The target is an ATP-binding protein from Streptomyces.

Target sequence: MDTAIASTARPRTVHHLLPSGPRAAGEARRSAARTLALHPVRCPQETACDILLIASELATNAVRHALPPYALTISLDRGRAGICVSDGSLSLPRRGDGHGPDATRGRGLQIVRALGADLFVSRSPRGKQVIAVITWRDP

Starting minibinder: QYAYPFLAGVGLAIFQHFIDSDDPEEKEERAREALRRILEEYSRESPYYAEALEEFERGEVEITFFPPESQ

Co-folded model of the target and the binder:
């Protein structure tokens, strides 16, 4: 039964717990870099840089504005990447109208959106997740 | 247990190439459907995910899409 690894040549999804505080962004960036280096997915250099930046910005957003624990999940597929940062926050204002706490914390999220990424926020009794999806042309 | 980062990240990652749409409302619905499928699949072997699926079925999971910023 423990042979699921045998049916896939390489993992396409990586999980990494992030530290609290200022080290989170660097750890997120390094984890994203390792994931890109180890997986067979090809992406343009510019897109790879964007993925690293997204990981760093999402991690920064979480440790500045949300509650622990924090985790990074990166998923790679041909022509698409998902970068997700999870935290222990159960309830935050959903309004993104530029007034209130989310507006002041949205600078990093604005960067992610400006890079052309789709952004999803999921909230549940189990925590909050911020997911960025970025795409590129499959070679 | 710290399964919730795994749960949401895996669900969205597995189905994100099926959420390729120009319609924002469709993107939210597709993301929600992807999460439901993962919760249902894992719930068979894990009380943790069975409980999460029940929360999802009760409408206690919210998903909001924010489109890319255009120039």
């Amino acid at each position: 039964m423990d042979t699921a690894i045998a049916s896939t040549a390489r993992p396409r999804t990586v999980h990494h717990l992030l530290p609290s505080g200022p080290r989170a962004a660097g750890e997120a960036r390094r984890s994203a870099a390792r994931t890109l280096a180890l997986h067979p997915v090809r992406c343009p250099q510019e897109t790879a840089c964007d993925i690293l930046l997204i990981a760093s910005e999402l991690a920064t957003n979480a440790v500045r504005h949300a509650l622990p624990p924090y985790a990074l999940t990166i998923s790679l597929d041909r022509g698409r990447a998902g970068i997700c940062v999870s935290d222990g926050s159960l309830s935050l204002p959903r309004r993104g109208d530029g007034h209130g706490p989310d507006a002041t914390r949205g600078r990093g999220l604005q960067i992610v959106r400006a890079l052309g990424a789709d952004l999803f926020v999921s909230r549940s009794p189990r925590g909050k997740q911020v997911i960025a999806v970025i795409t590129w042309r499959d070679p | 247990q710290y399964a919730y980062p795994f749960l949401a990240g895996v669900g969205l990652a597995i189905f994100q190439h099926f959420i390729d749409s120009d319609d924002p409302e469709e993107k939210e619905e597709r993301a929600r459907e992807a999460l439901r499928r993962i919760l249902e699949e894992y719930s068979r072997e894990s009380p943790y995910y069975a409980e999460a699926l029940e929360e999802f079925e009760r409408g206690e999971v919210e998903i909001t899409f924010f489109p890319p910023e255009s120039q």

All structures and binding effects described here are computed predictions, and none has been measured.

The first candidate makes four binder edits: Tyr4Glu, Ala31Val, Thr64His and Phe65Lys. On the target, Tyr4 touches Pro69, Ala31 meets Phe120, Thr64 pairs backbones with Val121, and Phe65 lies against Asp118 and Phe120. It ranks far worse than the starting design, which remains the reference. The pose shifts, Glu4 reaches target His15, and Lys65 forms a salt bridge with Asp118, but Val31 loses Phe120. Weaker packing there may outweigh the new charge pair.

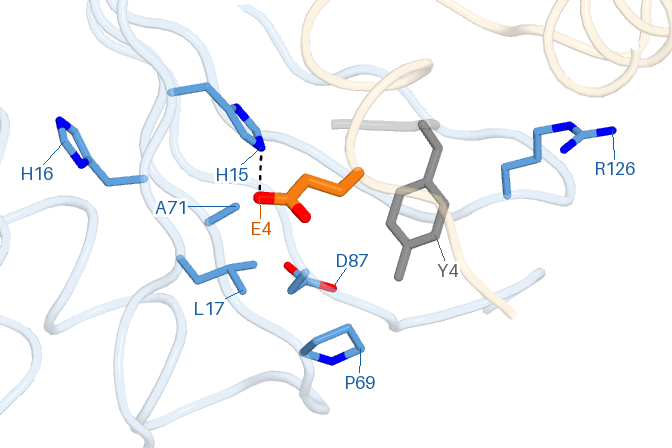
Tyr4Glu near target His15, Pro69 and Ala71, with the old side chain gray, the new one orange and target residues blue. Throughout, dashed lines are the polar contacts of just the one model drawn; some don't hold up in repeat predictions, and the text doesn't count them.

Next come Glu60Asp and Pro68Val, in binder loops that touch target Pro125 and Gly116 to Asp118, respectively. The candidate is predicted to bind worse. Asp60 keeps its partner, but Val68 loses Asp118, so proline's rigid ring may fit this turn better.

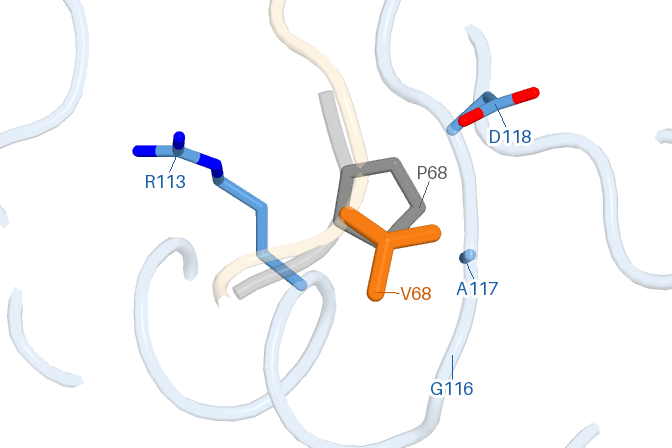
Pro68Val beside target Gly116, Ala117 and Asp118.

Tyr48Trp, Glu62Asp and Ile63Asp alter a helix residue resting on target Arg126, a strand residue bonded to Arg94 and Arg123, and its barely engaged neighbor. This combination ranks far worse. No reliable pose emerges, leaving no contacts to interpret, though aspartate is generally a poor strand former.

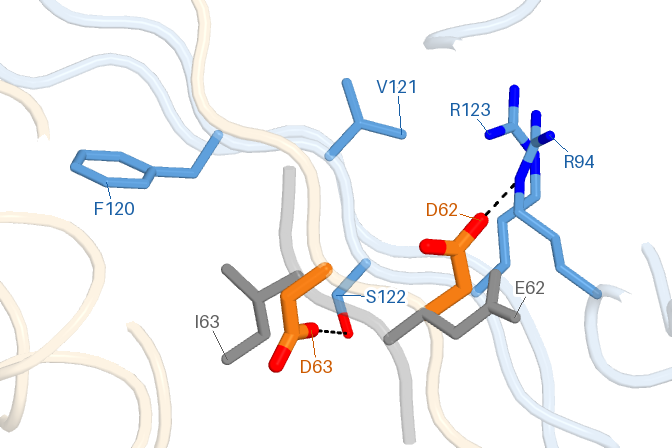
Glu62Asp and Ile63Asp with target Arg94 and Phe120 to Arg123.

Glu51Ser, Glu60Pro and Glu69Met replace binder glutamates that contact target Arg126, Pro125 and Arg113, respectively. They are expected to reduce affinity sharply. Met69 adds Gln110, but the Arg126 salt bridge disappears and Pro60 only grazes the target, probably loosening the hold on that loop.

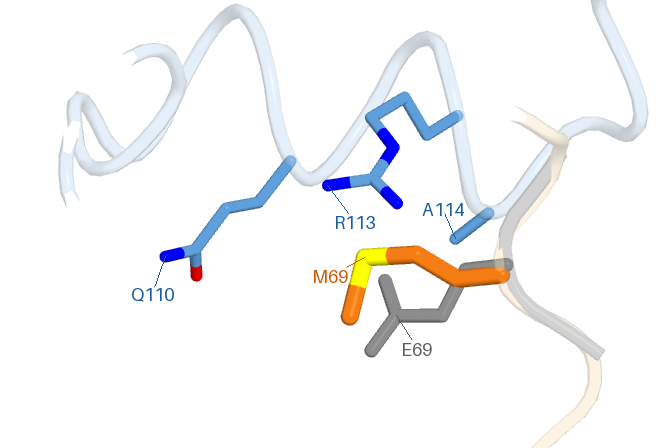
Glu69Met near target Gln110, Arg113 and Ala114.

Another candidate combines Tyr4Trp, Ala8Glu, Lys27Arg and Ala31Met. Binder Ala8 has no steady partner, Tyr4 touches target Pro69, and Lys27 and Ala31 meet Phe120, with Lys27 also bridging to Asp118. It ranks worse. Trp4 moves to target Leu17 and Ala71, and Glu8 hydrogen-bonds to His15. Arg27 keeps the bridge but loses lysine's packing, a possible cost.

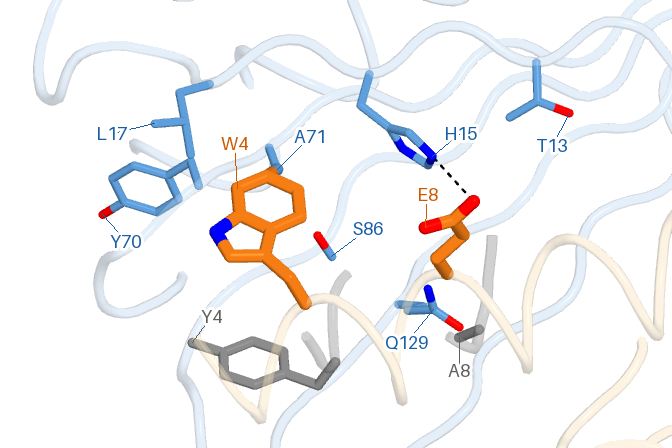
Tyr4Trp and Ala8Glu near target His15, Leu17 and Ala71.

Phe6His and His17Tyr change two residues in the binder's first helix, neither in steady contact. Predicted binding is about the same, and the reference stays. His6 only brushes target Arg126 and Gln129, and Tyr17 Arg80, probably too lightly to matter.

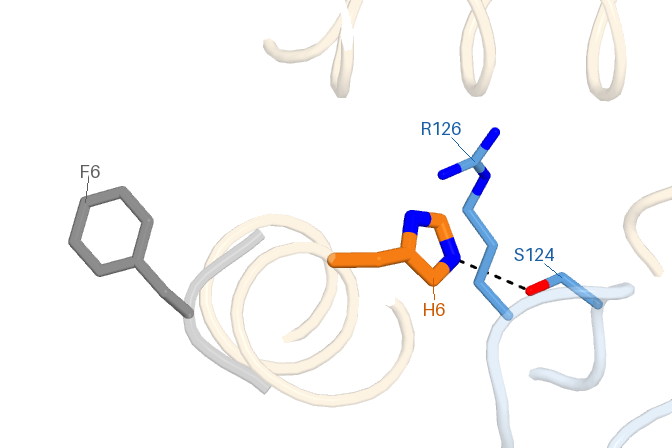
Phe6His near target Ser124 and Arg126, with the old binder laid onto the new pose.

Ala13Arg changes another unengaged helix position, while Phe65Leu replaces the ring on target Asp118 and Phe120. The pair is predicted to bind worse. Arg13 finds target Pro11, but Leu65 retains only Phe120, and binder Pro67 and Pro68 lose contacts as the pose shifts. The ring may help seat the strand's end.

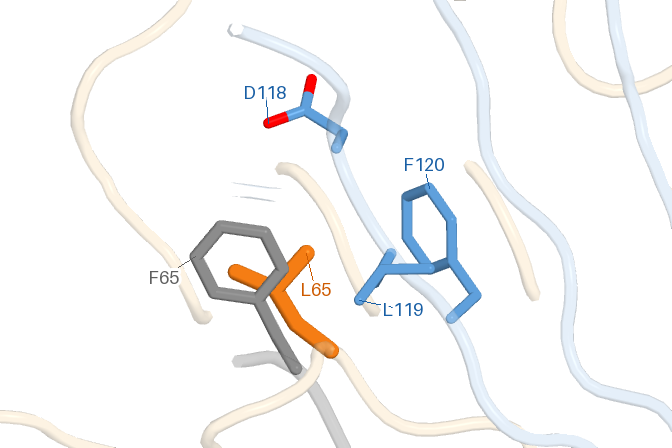
Phe65Leu beside target Asp118, Leu119 and Phe120.

His17Tyr returns with Glu51Gln, Glu62Asp and Pro67Val. Binder His17 has no steady partner, the glutamates bridge to target Arg126 and Arg94, and Pro67's backbone bonds to Arg113. The result ranks worse. Both salt bridges go, Val67 disengages and the pose moves. His17Tyr was tolerated earlier, so the other three are likelier causes.

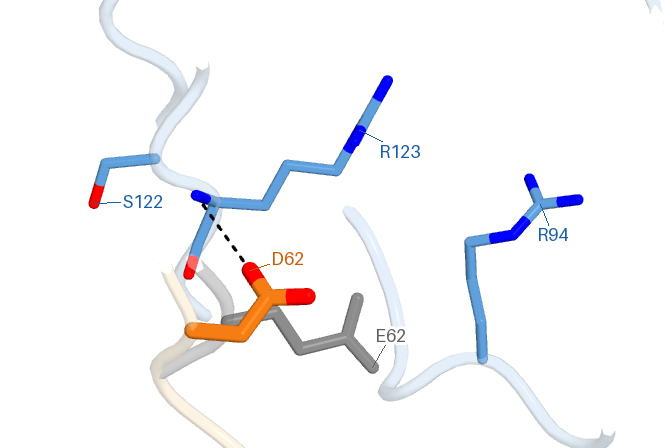
Glu62Asp with target Arg94, Ser122 and Arg123.

Tyr4Glu is now paired with Leu12Lys and Ile63Val. Binder Tyr4 touches target Pro69, Leu12 has no steady partner, and Ile63 skims the target strand. This candidate ranks better and becomes the reference, carrying all three edits forward. Lys12 reaches target Thr13, Glu4 has no steady contact, and Val63 stays peripheral. The contacts do little to explain the gain.

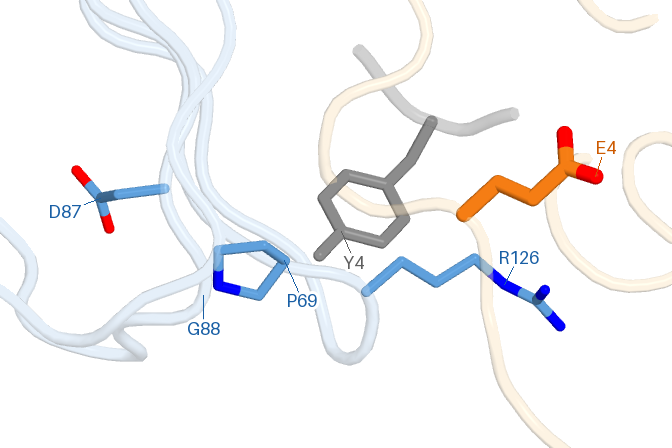
Tyr4Glu near target Pro69, Asp87 and Arg126.

Pro5Leu, Lys12Ile, Gln16Leu and Lys27Leu follow. Binder Pro5 is unengaged, Lys12 touches target Thr13, Gln16 grazes Arg80, and Lys27 bridges to Asp118. A large reduction in affinity is expected. Leu5, Ile12 and Leu16 all find new packing, Ile12 across the sheet around target Ser75 and Cys84, but the pose shifts and the salt bridge is lost. The added hydrophobic bulk may pull the helix out of position.

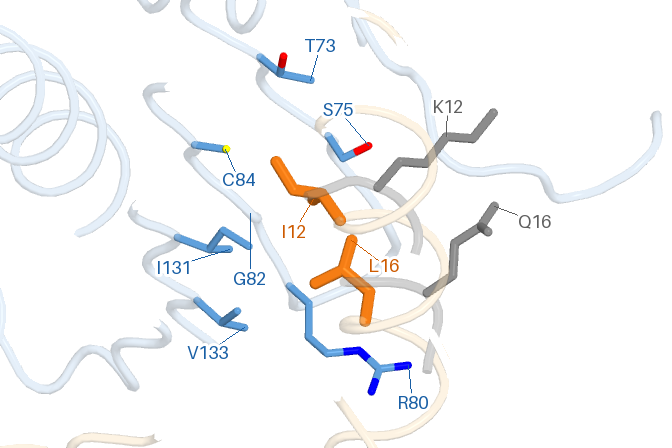
Lys12Ile and Gln16Leu near target Thr73, Ser75, Arg80 and Cys84.

The next edits are Phe15Trp, Glu51Gln, Pro67Leu and Glu69Asp. Binder Phe15 covers target Ser75 to Asp77 and Arg80 to Gly82, Glu51 bridges to Arg126, and Pro67 and Glu69 bond to Arg113. The candidate ranks far worse than the reference. Trp15 adds target Pro11, Gln51 substitutes a hydrogen bond for the salt bridge, and both Arg113 bonds survive. These modest changes leave so large a drop unexplained.

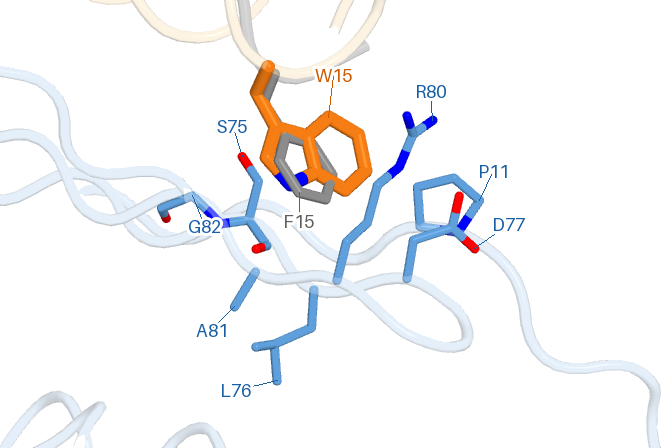
Phe15Trp against target Pro11, Ser75, Asp77 and Arg80.

Leu7Met and Gly11Leu enlarge helix residues that barely reach target Ser86 and Cys84, respectively. With them come Glu55Pro, at a contact with Pro125 and Arg126, and Phe65Ala, over Asp118 and Phe120. Predicted binding is much worse. Met7 and Leu11 gain packing, but Pro55 loses the salt bridge and Ala65 loses Asp118. Proline may also distort the binder's third helix.

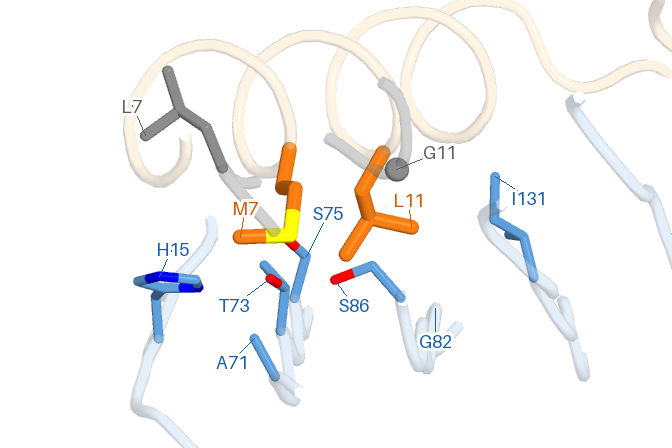
Gly11Leu and Leu7Met near target His15, Thr73, Ser75 and Ser86.

Glu55Gln, Val61Ile, Phe65Tyr and Glu69Leu make up another candidate. On the target, Glu55 meets Pro125 and Arg126, Val61 touches Ser124, Phe65 covers Asp118 and Phe120, and Glu69 holds Arg113. The set is expected to enhance affinity, and all four edits enter the reference. Tyr65 keeps the ring's packing and adds a hydrogen bond to Asp118, Ile61 extends to Pro125, and Leu69 adds Gln110 and Ala114. Together these plausibly offset the Arg126 salt bridges lost by binder positions 51 and 55.

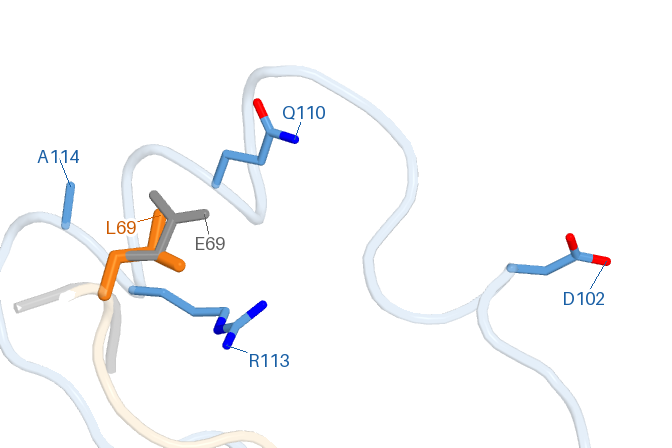
Glu69Leu near target Gln110, Arg113 and Ala114.

Phe15Glu, Tyr48Ala, Tyr65Phe and Pro68Ala change the binder's contacts with the target's Ser75 to Gly82 patch, Arg126, Asp118 and the Gly116 turn, respectively. This ranks far worse. The pose shifts, Glu15 sheds most of the ring's packing and sits near target Asp77, Ala48 nearly releases Arg126, and Phe65 lacks the hydrogen bond. Lost packing and charge repulsion probably both contribute.

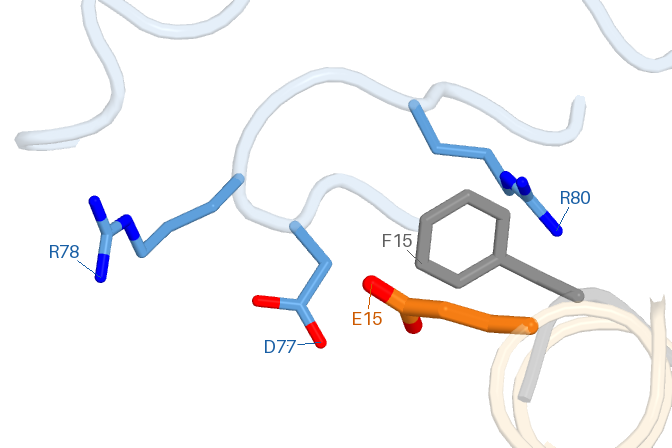
Phe15Glu near target Asp77, Arg78 and Arg80, with the old binder laid onto the new pose.

Glu4Ala, Leu7Phe, Tyr65Leu and Pro68His come next. In this reference, binder Glu4 bonds to target His15, Leu7 touches Ser86 and Gln129, Tyr65 bonds to Asp118, and Pro68 fits the Gly116 turn. The candidate is predicted to bind much worse. Phe7 spreads toward Arg126, but Ala4 and Leu65 lose their hydrogen bonds, His68 leaves the turn, and Leu69 loses its backbone bond to Arg113. Release of the binder's tail is a likely cause.

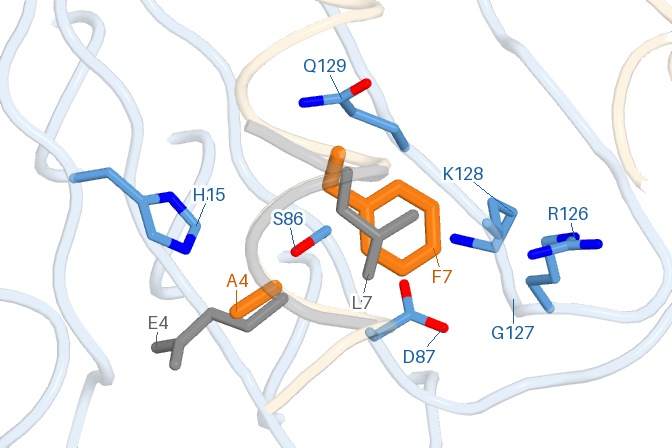
Leu7Phe and Glu4Ala near target His15, Ser86, Arg126 and Gln129.

Leu7Asp and Gln16Glu place acids in the binder's first helix, where Leu7 lies on target Ser86 and Gln129 and Gln16 has no steady partner. The pair ranks better, and both edits are kept. Asp7 hydrogen-bonds to Ser86, while Glu16 touches target Pro11 and makes a backbone bond to Arg80. Binder Glu51 also regains its Arg126 salt bridge. Acids plausibly suit this polar, arginine-flanked surface, though neither edit is tested alone.

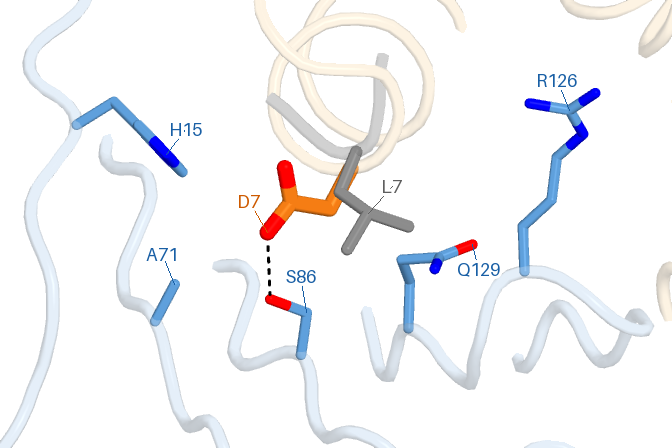
Leu7Asp near target His15, Ser86, Arg126 and Gln129.

This is the best design overall, ranking far better than the start with a confidently predicted interface. It carries Tyr4Glu, Leu7Asp, Leu12Lys, Gln16Glu, Glu55Gln, Val61Ile, Ile63Val, Phe65Tyr and Glu69Leu.

Final minibinder: QYAEPFDAGVGKAIFEHFIDSDDPEEKEERAREALRRILEEYSRESPYYAEALEQFERGEIEVTYFPPLSQ

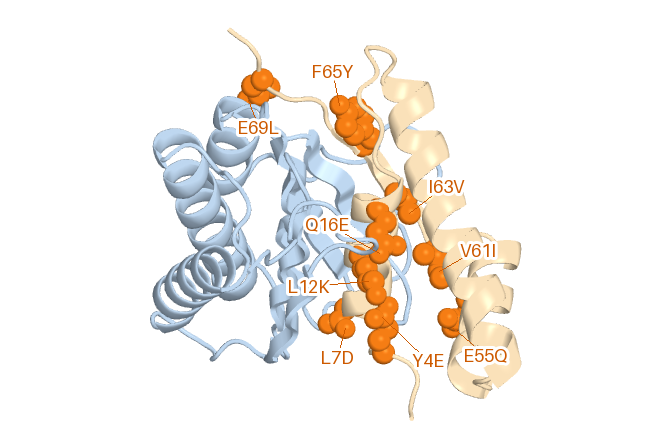
The final complex, with the target pale blue, the binder pale orange and side chains that differ from the start as orange spheres.

For this target, the predictions favor a binder strand whose positions 62, 64 and 66 pair backbones with target Arg123, Val121 and Leu119. They favor tyrosine at binder position 65 and lysine at 27 for target Asp118, then prolines at 67 and 68 and leucine at 69 along the Gln110 to Asp118 stretch. Binder Tyr48, Glu51 and Gln55 supply packing, charge and hydrogen bonds around target Arg126. On the first helix, Phe15 covers the target's Ser75 to Gly82 patch, Ile14 and Phe18 meet Phe120, and acids suit positions 7 and 16.

Since every candidate bundles edits, these preferences are inferences. The predictions disfavor losing the ring at binder position 65, replacing the tail prolines, shortening Glu62, putting an acid at 15 near target Asp77, and adding hydrophobic bulk to the first helix merely to gain contacts.